# Reading an antibody interface on a bAvd-like protein

The surface covered here is a patch of helices and adjoining loops, where basic side chains lie among prolines and other nonpolar residues. It belongs to a bAvd-like domain-containing protein from the unclassified Parcubacteria group, and the binder is an antibody Fv.

Target: MLDYADLVIFQKTYDLTLRMYPVISRFPKNQRYVLGQRIENILVSMILDIVEINKERGRDRSIKMKVLSDNLDDLKVLVRLAKDLRFISIKKYAIFIEKISEIGKLLGGWQKTLI

Starting design: VH: QVQLVESGPGLVQPSQSLSITCTVSGFSLTDHRVHWVRQSPGKGLEWLGVIFPNGQADYNAAFISRLSITKDNSKSQVFFKMNSLQPNDTAVYYCDREDDEDDVMLYWGQGTLVTVSA VL: DVLMTQSPLSLPVSLGDQASISCRSSQTSQPTEPDDFLEWYLQKPGQSPKLLIYKASNRAYGVPDRFSGSGSGTDFTLKISRVEAEDLGVYYCFQSFRGSNTFGGGTKLEIK

Co-folded model of the target and the binder:
């Protein structure tokens, strides 16, 4: 069993979290407690989901991979909302969406190889 | 070329309001935040507030009761209004814009001196 | 919110000296990596502030390599390896985090 720190999906998700936290911290004060906090919670949940998936087998692993996939979808929506509200630039949005899509491809590949 | 130019009254009487206009060029106020900073002999640099692309503003807590920052995107102008000025509000007032990549205050106006007579 | 304490308030030097300026954050419930939000600015007489260092240790474009930033957590240092006449002015640290945007009180670098 690989340690979670050796998983590429973990490394990419952790890196995304490190890159997004400073950006979220600069949201308008009134919006940090709603949109900003929600995004931060999803990012932390995704990191923890990967750790738990790495420990699980069988049906429990498959269920937790679905939860991670749903969190990725939610993250895409909220990052788009942050861009549409002009809390982040179009440039930053493009970078974050590319990284989120990369994590999605890794999850898809991970699901196929761990049946 | 990114430019910011502050235009203010120069001299203000005590208890009166200060209005400064920051006129920008080389970028759109719908894409970038603009900050306000002042430099005074007694306190050096003080961050005063920021206006976001969507028109929301955040303020330094010490100034929030008397400071309003607004803008007109179509005129490329940001408006700074501060009420109840006192002599210790004498300072050079700057508007500035963040860098795109690192969100640091990179592009500064030349500043406008505001003197509050004693 | 956060207080930024600089020391010394005045730093008299001879040209060619090494200079060291300290900045301390009054941090309470801060993340473990506040250096991502720590910046250094120089204001020379009659000029607008200029960015020197961002993310605690990264030099801004065009800043000479005799300037170096270091530190983490609550304690940060700006060093100038050999002071030149063009380096004179007032140095400020600045922290921007979770809606707290605060300059330090400044350190005046001046000739003895």
């Amino acid at each position: 069993m690989l340690d979670y720190a050796d998983l590429v999906i973990f490394q990419k998700t952790y890196d995304l979290t490190l890159r997004m936290y400073p950006v979220i911290s600069r949201f308008p004060k009134n919006q940090r407690y709603v949109l900003g906090q929600r995004i931060e919670n999803i990012l932390v949940s995704m990191i923890l989901d990967i750790v738990e998936i790495n420990k699980e087998r069988g049906r429990d692993r498959s269920i937790k991979m679905k939860v991670l996939s749903d969190n990725l979808d939610d993250l895409k929506v909220l990052v788009r909302l942050a861009k549409d509200l002009r809390f982040i630039s179009i440039k930053k949005y493009a970078i974050f969406i590319e990284k989120i899509s990369e994590i999605g491809k890794l999850l898809g590949g991970w699901q196929k190889t761990l049946i | 070329q990114v430019q910011l130019v502050e235009s203010g009254p120069g001299l203000v009487q005590p208890s009166q309001s200060l209005s400064i206009t920051c006129t920008v060029s080389g970028f759109s106020l719908t894409d970038h935040r603009v900050h306000w900073v002042r430099q005074s002999p007694g306190k050096g640099l003080e961050w005063l507030g920021v206006i976001f692309p969507n028109g929301q503003a955040d303020y330094n807590a010490a100034f929030i009761s008397r400071l309003s920052i607004t803008k007109d995107n179509s005129k490329s102008q940001v408006f700074f209004k501060m009420n109840s000025l006192q002599p210790n509000d004498t300072a050079v007032y700057y508007c500035d814009r963040e860098d795109d990549e690192d969100d640091v205050m990179l592009y500064w106006g030349q500043g406008t001196l505001v003197t509050v007579s004693a | 919110d956060v207080l930024m304490t600089q020391s010394p308030l005045s730093l008299p030097v001879s040209l060619g000296d090494q200079a060291s300026i300290s900045c301390r954050s009054s941090q309470t419930s801060q993340p473990t990596e506040p250096d991502d939000f720590l910046e250094w600015y120089l204001q020379k007489p009659g000029q607008s502030p200029k960015l020197l260092i961002y993310k605690a240790s990264n030099r801004a474009y065009g800043v000479p390599d005799r300037f170096s930033g270091s530190g983490s957590g609550t304690d940060f240092t700006l060093k100038i390896s050999r002071v030149e006449a063009e380096d004179l002015g007032v140095y400020y640290c600045f922290q921007s985090f979770r809606g707290s945007n605060t300059f330090g009180g400044g350190t005046k670098l001046e000739i003895k």

All structures and outcomes are computed, not measured. Numbering runs sequentially along each chain rather than by an antibody scheme. Each design modifies the working design, the best so far, and is compared with it.

## Around target Pro28 and Lys92

Problem: Heavy Asp58 rests against target Pro28 and Lys29 and hydrogen-bonds to the Lys29 backbone. How does binding shift, if at all, with heavy D58S?

Solution: Predicted binding shifts sharply downward, and no reliable pose emerges. Serine probably lacks the reach and charge this spot needs.

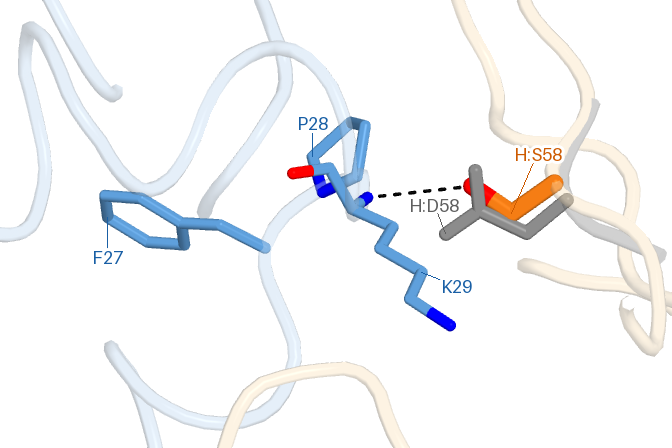
Heavy D58S near target Phe27, Pro28 and Lys29, with the old side chain gray, the new one orange and the target blue. Throughout, dashed lines are the polar contacts of just the one model drawn; a bond that most other predictions lack is treated as absent in the text.

Problem: Heavy Phe52 lies against target Phe27 and Pro28, while heavy Asp103 touches target Arg26 and forms a salt bridge with Lys92. Does heavy F52I/D103L bind better or worse?

Solution: Far worse, by prediction, with an uncertain pose. An aromatic ring and a salt bridge go together, so neither loss can be singled out.

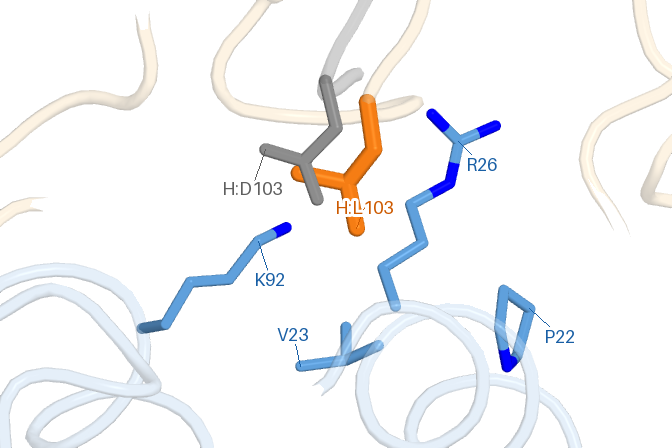
Heavy D103L near target Pro22, Val23, Arg26 and Lys92.

Problem: Heavy Glu101 grazes target Lys92, and light Phe97 grazes target Ser25. Does heavy E101I with light F97L strengthen binding?

Solution: No, modelled binding weakens and the placement becomes doubtful. Such faint contacts explain little, though removing an acid near a lysine may matter.

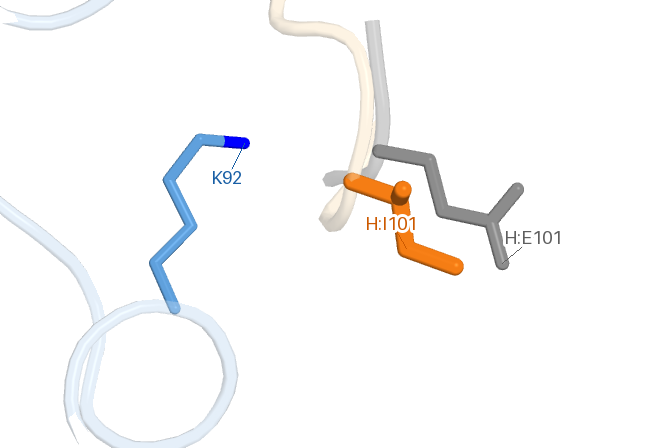
Heavy E101I near target Lys92.

Problem: What would you expect from heavy F52P, which replaces the ring against target Phe27 and Pro28?

Solution: It probably weakens binding greatly, and no dependable pose is found. Proline offers less packing surface and may distort CDR-H2.

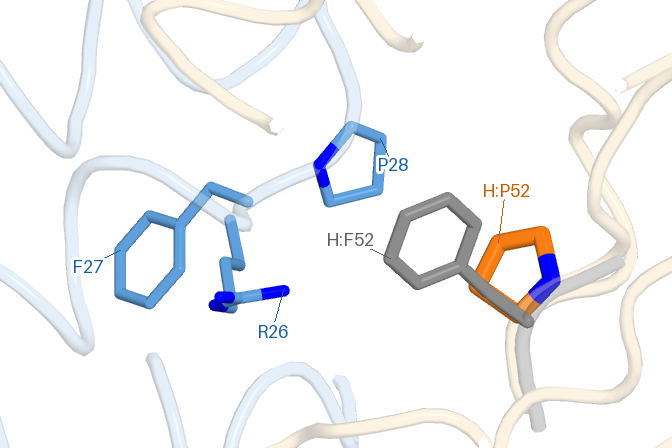
Heavy F52P near target Arg26, Phe27 and Pro28.

Problem: Heavy Asp103 pairs with target Lys92, and light Phe37 covers target Pro22 and Ser25. Does heavy D103Q with light F37V retain, exceed or fall short of the working design's binding?

Solution: It is predicted to fall short, without a clear pose. The lost charge, the smaller nonpolar side chain or both could be responsible.

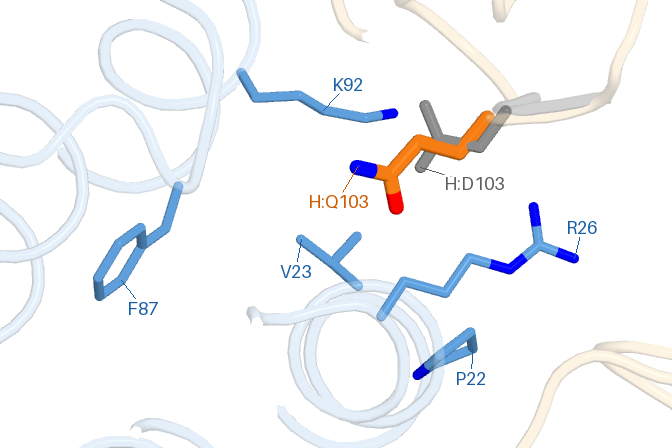
Heavy D103Q near target Pro22, Val23, Arg26, Phe87 and Lys92.

## The light loops and target Arg26

Problem: Light Glu33, in CDR-L1, makes no lasting target contact. How does binding shift with light E33L?

Solution: Predicted binding shifts upward, and this becomes the working design. Light Leu33 also stays off the target. The light Arg98 backbone hydrogen-bonds to target Ser25, much as it does at the start, so contacts leave the gain unexplained.

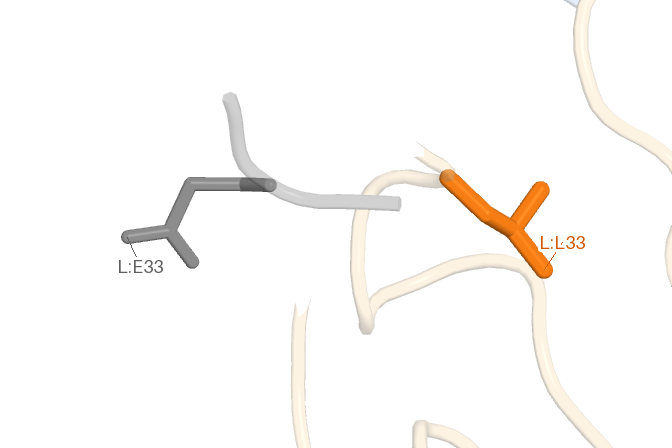
Light E33L, with the old binder laid onto the new pose and no target residue close enough to draw.

Problem: Heavy Arg33 hydrogen-bonds to the backbone of target Arg26 and Phe87, while light Gly99 brushes target Ser25 and Arg32. Is heavy R33I with light G99N better or worse?

Solution: Much worse in the model, which cannot place it with confidence. Isoleucine's side chain cannot donate those hydrogen bonds, and asparagine may also strain the light loop.

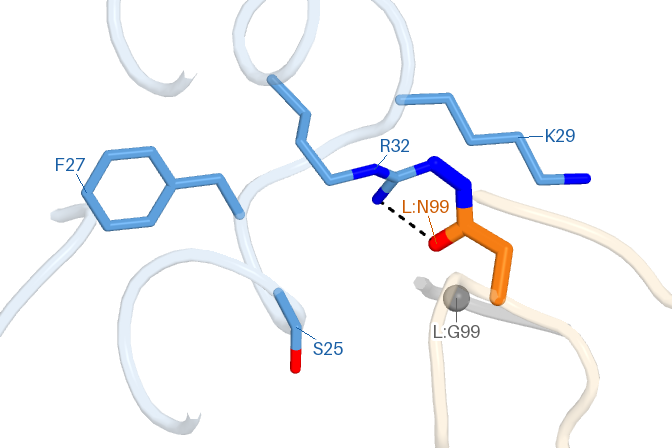
Light G99N near target Ser25, Phe27, Lys29 and Arg32.

Problem: Heavy Pro53 touches target Arg86, heavy Asp100 grazes target Lys92, and heavy Asp103 meets target Arg26 and Lys92. The light Arg98 backbone bonds to target Ser25 and Arg32. Does heavy P53A/D100K/D103F with light R98K strengthen binding?

Solution: Yes, computed binding strengthens, and all four substitutions carry forward. Heavy Phe103 nestles against target Val23, Arg26 and Lys92, and heavy Ala53 still touches Arg86. Heavy Lys100 and light Lys98 make only faint contacts. Heavy Glu101 trades a salt bridge with target Lys91 for packing there and a hydrogen bond to Ser89, while heavy Arg33 stops packing against target Arg26.

The new ring plausibly suits valine and the long carbon stems of arginine and lysine, but its contribution is not isolated.

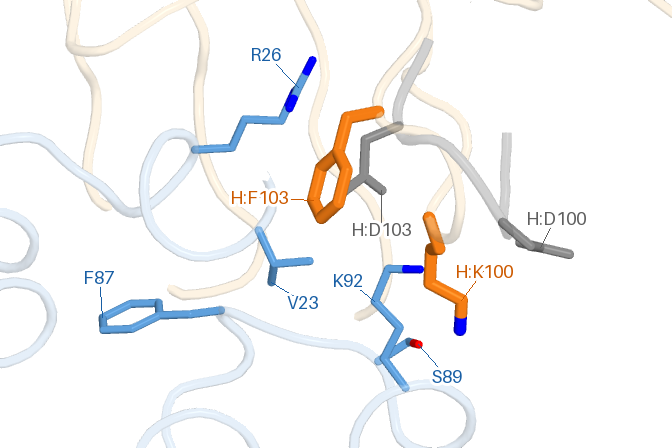
Heavy D103F/D100K near target Val23, Arg26, Phe87, Ser89 and Lys92.

## CDR-H2 and its neighbours

Problem: Heavy Phe52 covers target Phe27 and Pro28, and heavy Gln56 also touches Pro28. What would you expect from heavy F52D/Q56I?

Solution: Probably much weaker binding, with no trustworthy pose. A carboxylate likely suits this nonpolar patch poorly, though the isoleucine may contribute.

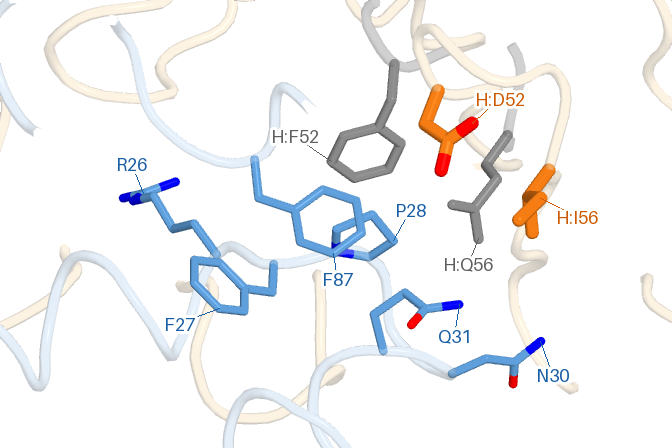
Heavy Q56I/F52D near target Arg26, Phe27, Pro28, Asn30, Gln31 and Phe87.

Problem: Heavy Asp58 sits against target Pro28 and Lys29, bonding to the latter's backbone. Does heavy D58W retain, exceed or fall short of the working design's binding?

Solution: It is predicted to fall far short, and its pose is unresolved. With both serine and tryptophan faring badly, the site seems to need aspartate's particular shape and charge.

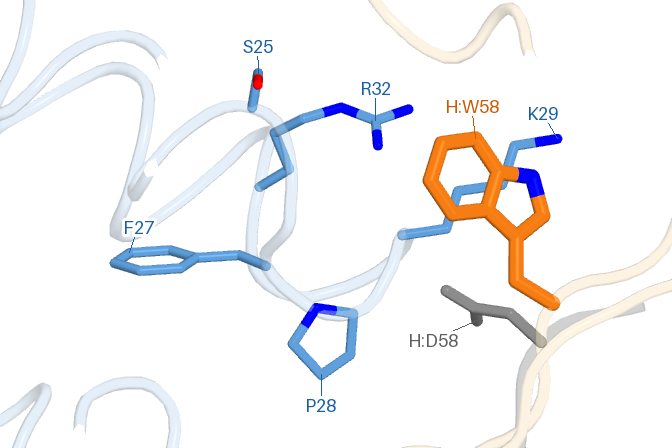
Heavy D58W near target Ser25, Phe27, Pro28, Lys29 and Arg32.

Problem: Heavy Phe52 covers target Phe27 and Pro28, heavy Glu101 engages target Ser89, Lys91 and Lys92, and heavy Phe103 meets target Val23, Arg26 and Lys92. Light Ser96 grazes target Arg26. How does binding shift with heavy F52R/E101D/F103Y and light S96N?

Solution: Modelled binding shifts steeply downward, leaving no convincing pose. Losing heavy Phe52 may be enough, so the three milder substitutions cannot be judged.

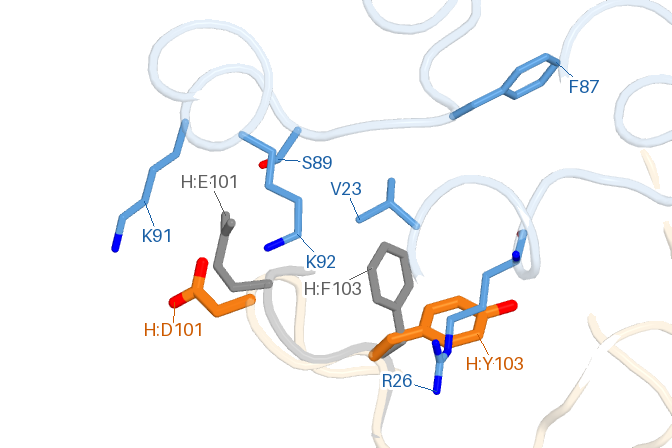
Heavy F103Y/E101D, laid onto the earlier design's pose, near target Val23, Arg26, Phe87, Ser89, Lys91 and Lys92.

## Target Ser25, Arg32 and the rim

Problem: Light Phe97 has no persistent target contact, and light Gly99 brushes target Arg32. Is light F97T/G99K better or worse?

Solution: Worse; predicted binding drops. Neither new residue holds a contact, although the heavy Phe103 backbone gains a hydrogen bond to target Arg26. Altered CDR-L3 shape or repulsion from target Arg32 could be the cause.

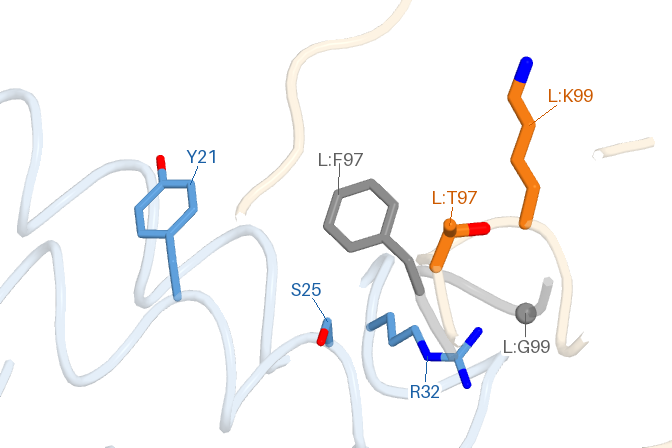
Light G99K/F97T near target Tyr21, Ser25 and Arg32.

Problem: Neither heavy Leu106 nor light Asp35 steadily touches the target. Does heavy L106D with light D35S strengthen binding?

Solution: Yes, according to the prediction, and both join the working design. The new side chains also lack steady contacts, but the light Lys98 backbone gains a hydrogen bond to target Ser25. This suggests an indirect effect on loop position from either substitution or both.

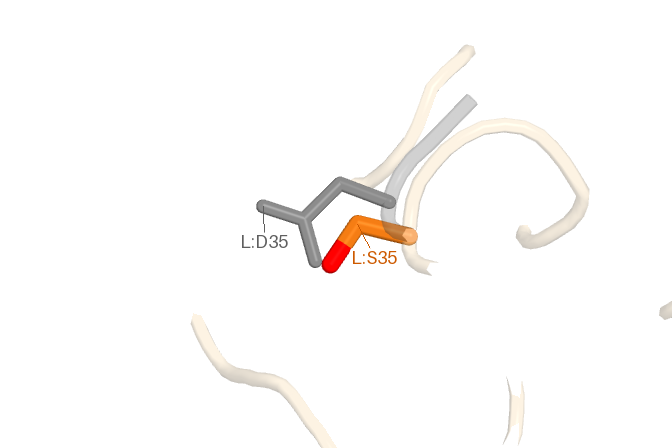
Light D35S, with no target residue close enough to draw.

Problem: The light Lys98 backbone hydrogen-bonds to target Ser25 and Arg32. What would you expect from light K98T?

Solution: It probably weakens binding. Light Thr98 loses those bonds, and heavy Asp58 loses a salt bridge with target Arg32. A β-branched threonine may position the backbone differently from lysine or arginine.

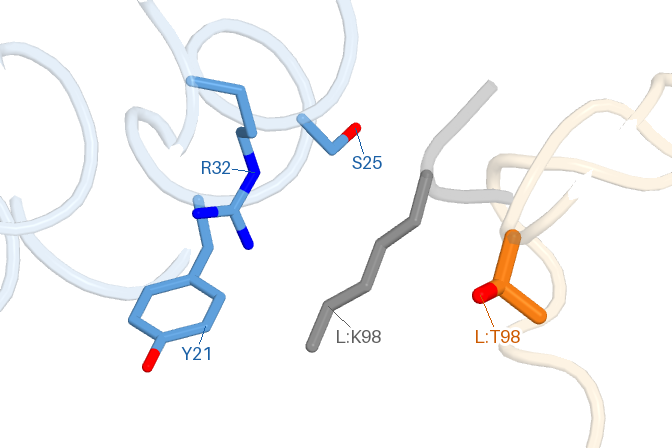
Light K98T near target Tyr21, Ser25 and Arg32.

Problem: Heavy Thr30 grazes target Arg86. Heavy Phe52 and Phe103 pack around target Pro28 and Val23 respectively, and light Lys98 bonds to target Ser25 and Arg32. Does heavy T30E/F52I/F103Y with light K98G retain, exceed or fall short of the working design's binding?

Solution: It falls far short in the computation, with no credible pose. Heavy Phe52 and light Lys98 are the likeliest losses, since replacing either alone also hurts.

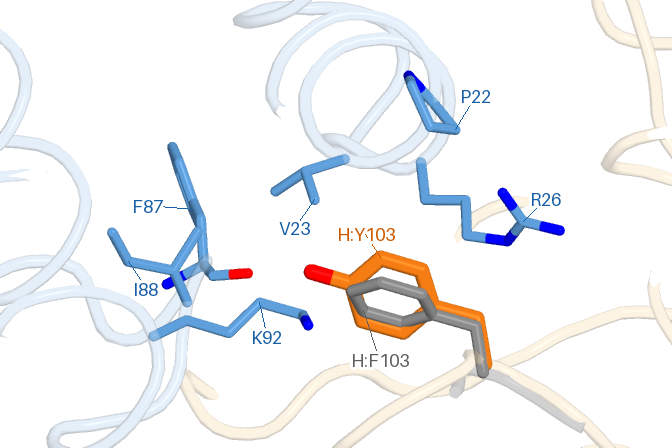
Heavy F103Y, laid onto the earlier design's pose, near target Pro22, Val23, Arg26, Phe87, Ile88 and Lys92.

Problem: Heavy Gln56 touches target Pro28 and hydrogen-bonds to Gln31, while light Phe37 covers target Pro22, Ser25 and Arg26. How does binding shift with heavy Q56S and light F37W?

Solution: Predicted binding falls sharply. Heavy Ser56 scarcely reaches target Pro28, and light Trp37 keeps only Pro22. Target Arg26 gains contacts with heavy Arg33 and Glu98 but loses its bond to light Asp36. The links from heavy Asp58 to target Arg32 and from light Lys98 to target Ser25 also vanish. Serine may be too short, tryptophan too bulky, or both.

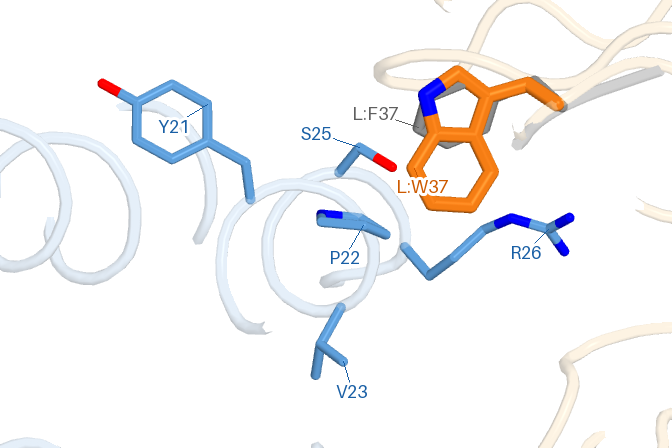
Light F37W near target Tyr21, Pro22, Val23, Ser25 and Arg26.

Problem: Heavy Ala53 now only skims target Arg86. Is heavy A53D better or worse?

Solution: Worse; expected binding drops. Heavy Asp53 forms no salt bridge with target Arg86. Heavy Glu101 gains one with target Lys92, but light Asp36 loses its backbone bond to target Arg26. The acid likely pays for shedding water without finding a partner.

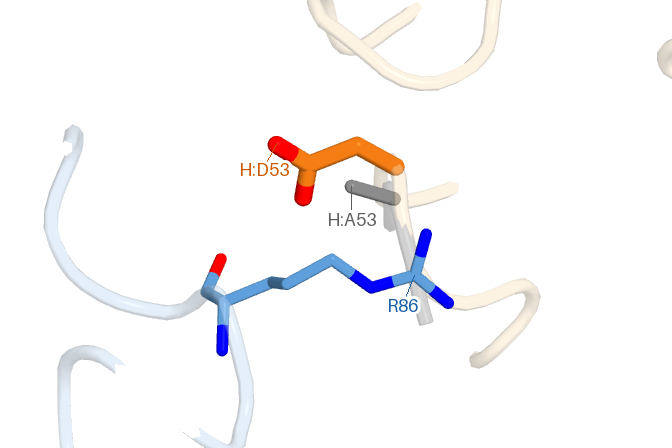
Heavy A53D near target Arg86.

## The whole interface

The best design carries heavy P53A/D100K/D103F/L106D and light E33L/D35S/R98K. It is predicted to bind far better than the start, with a confidently modelled interface.

Final design: VH: QVQLVESGPGLVQPSQSLSITCTVSGFSLTDHRVHWVRQSPGKGLEWLGVIFANGQADYNAAFISRLSITKDNSKSQVFFKMNSLQPNDTAVYYCDREDKEDFVMDYWGQGTLVTVSA VL: DVLMTQSPLSLPVSLGDQASISCRSSQTSQPTLPSDFLEWYLQKPGQSPKLLIYKASNRAYGVPDRFSGSGSGTDFTLKISRVEAEDLGVYYCFQSFKGSNTFGGGTKLEIK

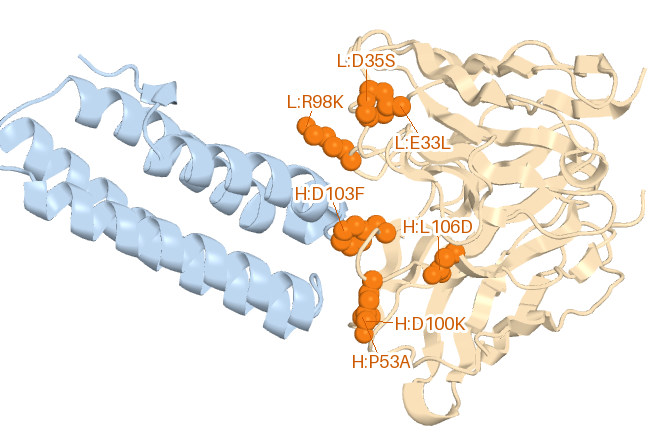
The final complex, with the target pale blue, the binder pale orange and side chains that differ from the start as orange spheres.

The predictions most clearly favor heavy Phe52 against target Phe27 and Pro28, heavy Asp58 beside target Lys29 and Arg32, and a long basic residue at light 98, whose backbone meets target Ser25. On evidence from combined substitutions, they also favor phenylalanine at heavy 103 and light 37, around target Pro22, Val23 and Arg26. The same goes for hydrogen-bonding side chains at heavy Arg33, Gln56 and Glu101, which reach the target Arg26 and Phe87 backbone, Gln31 and Ser89 respectively.

They argue against replacing heavy Phe52, exchanging heavy Asp58 for a smaller or bulkier neutral residue, or adding an acid merely because an arginine is near. This basic surface appears to want well-placed rings and polar groups, supported by loop residues that need not touch it.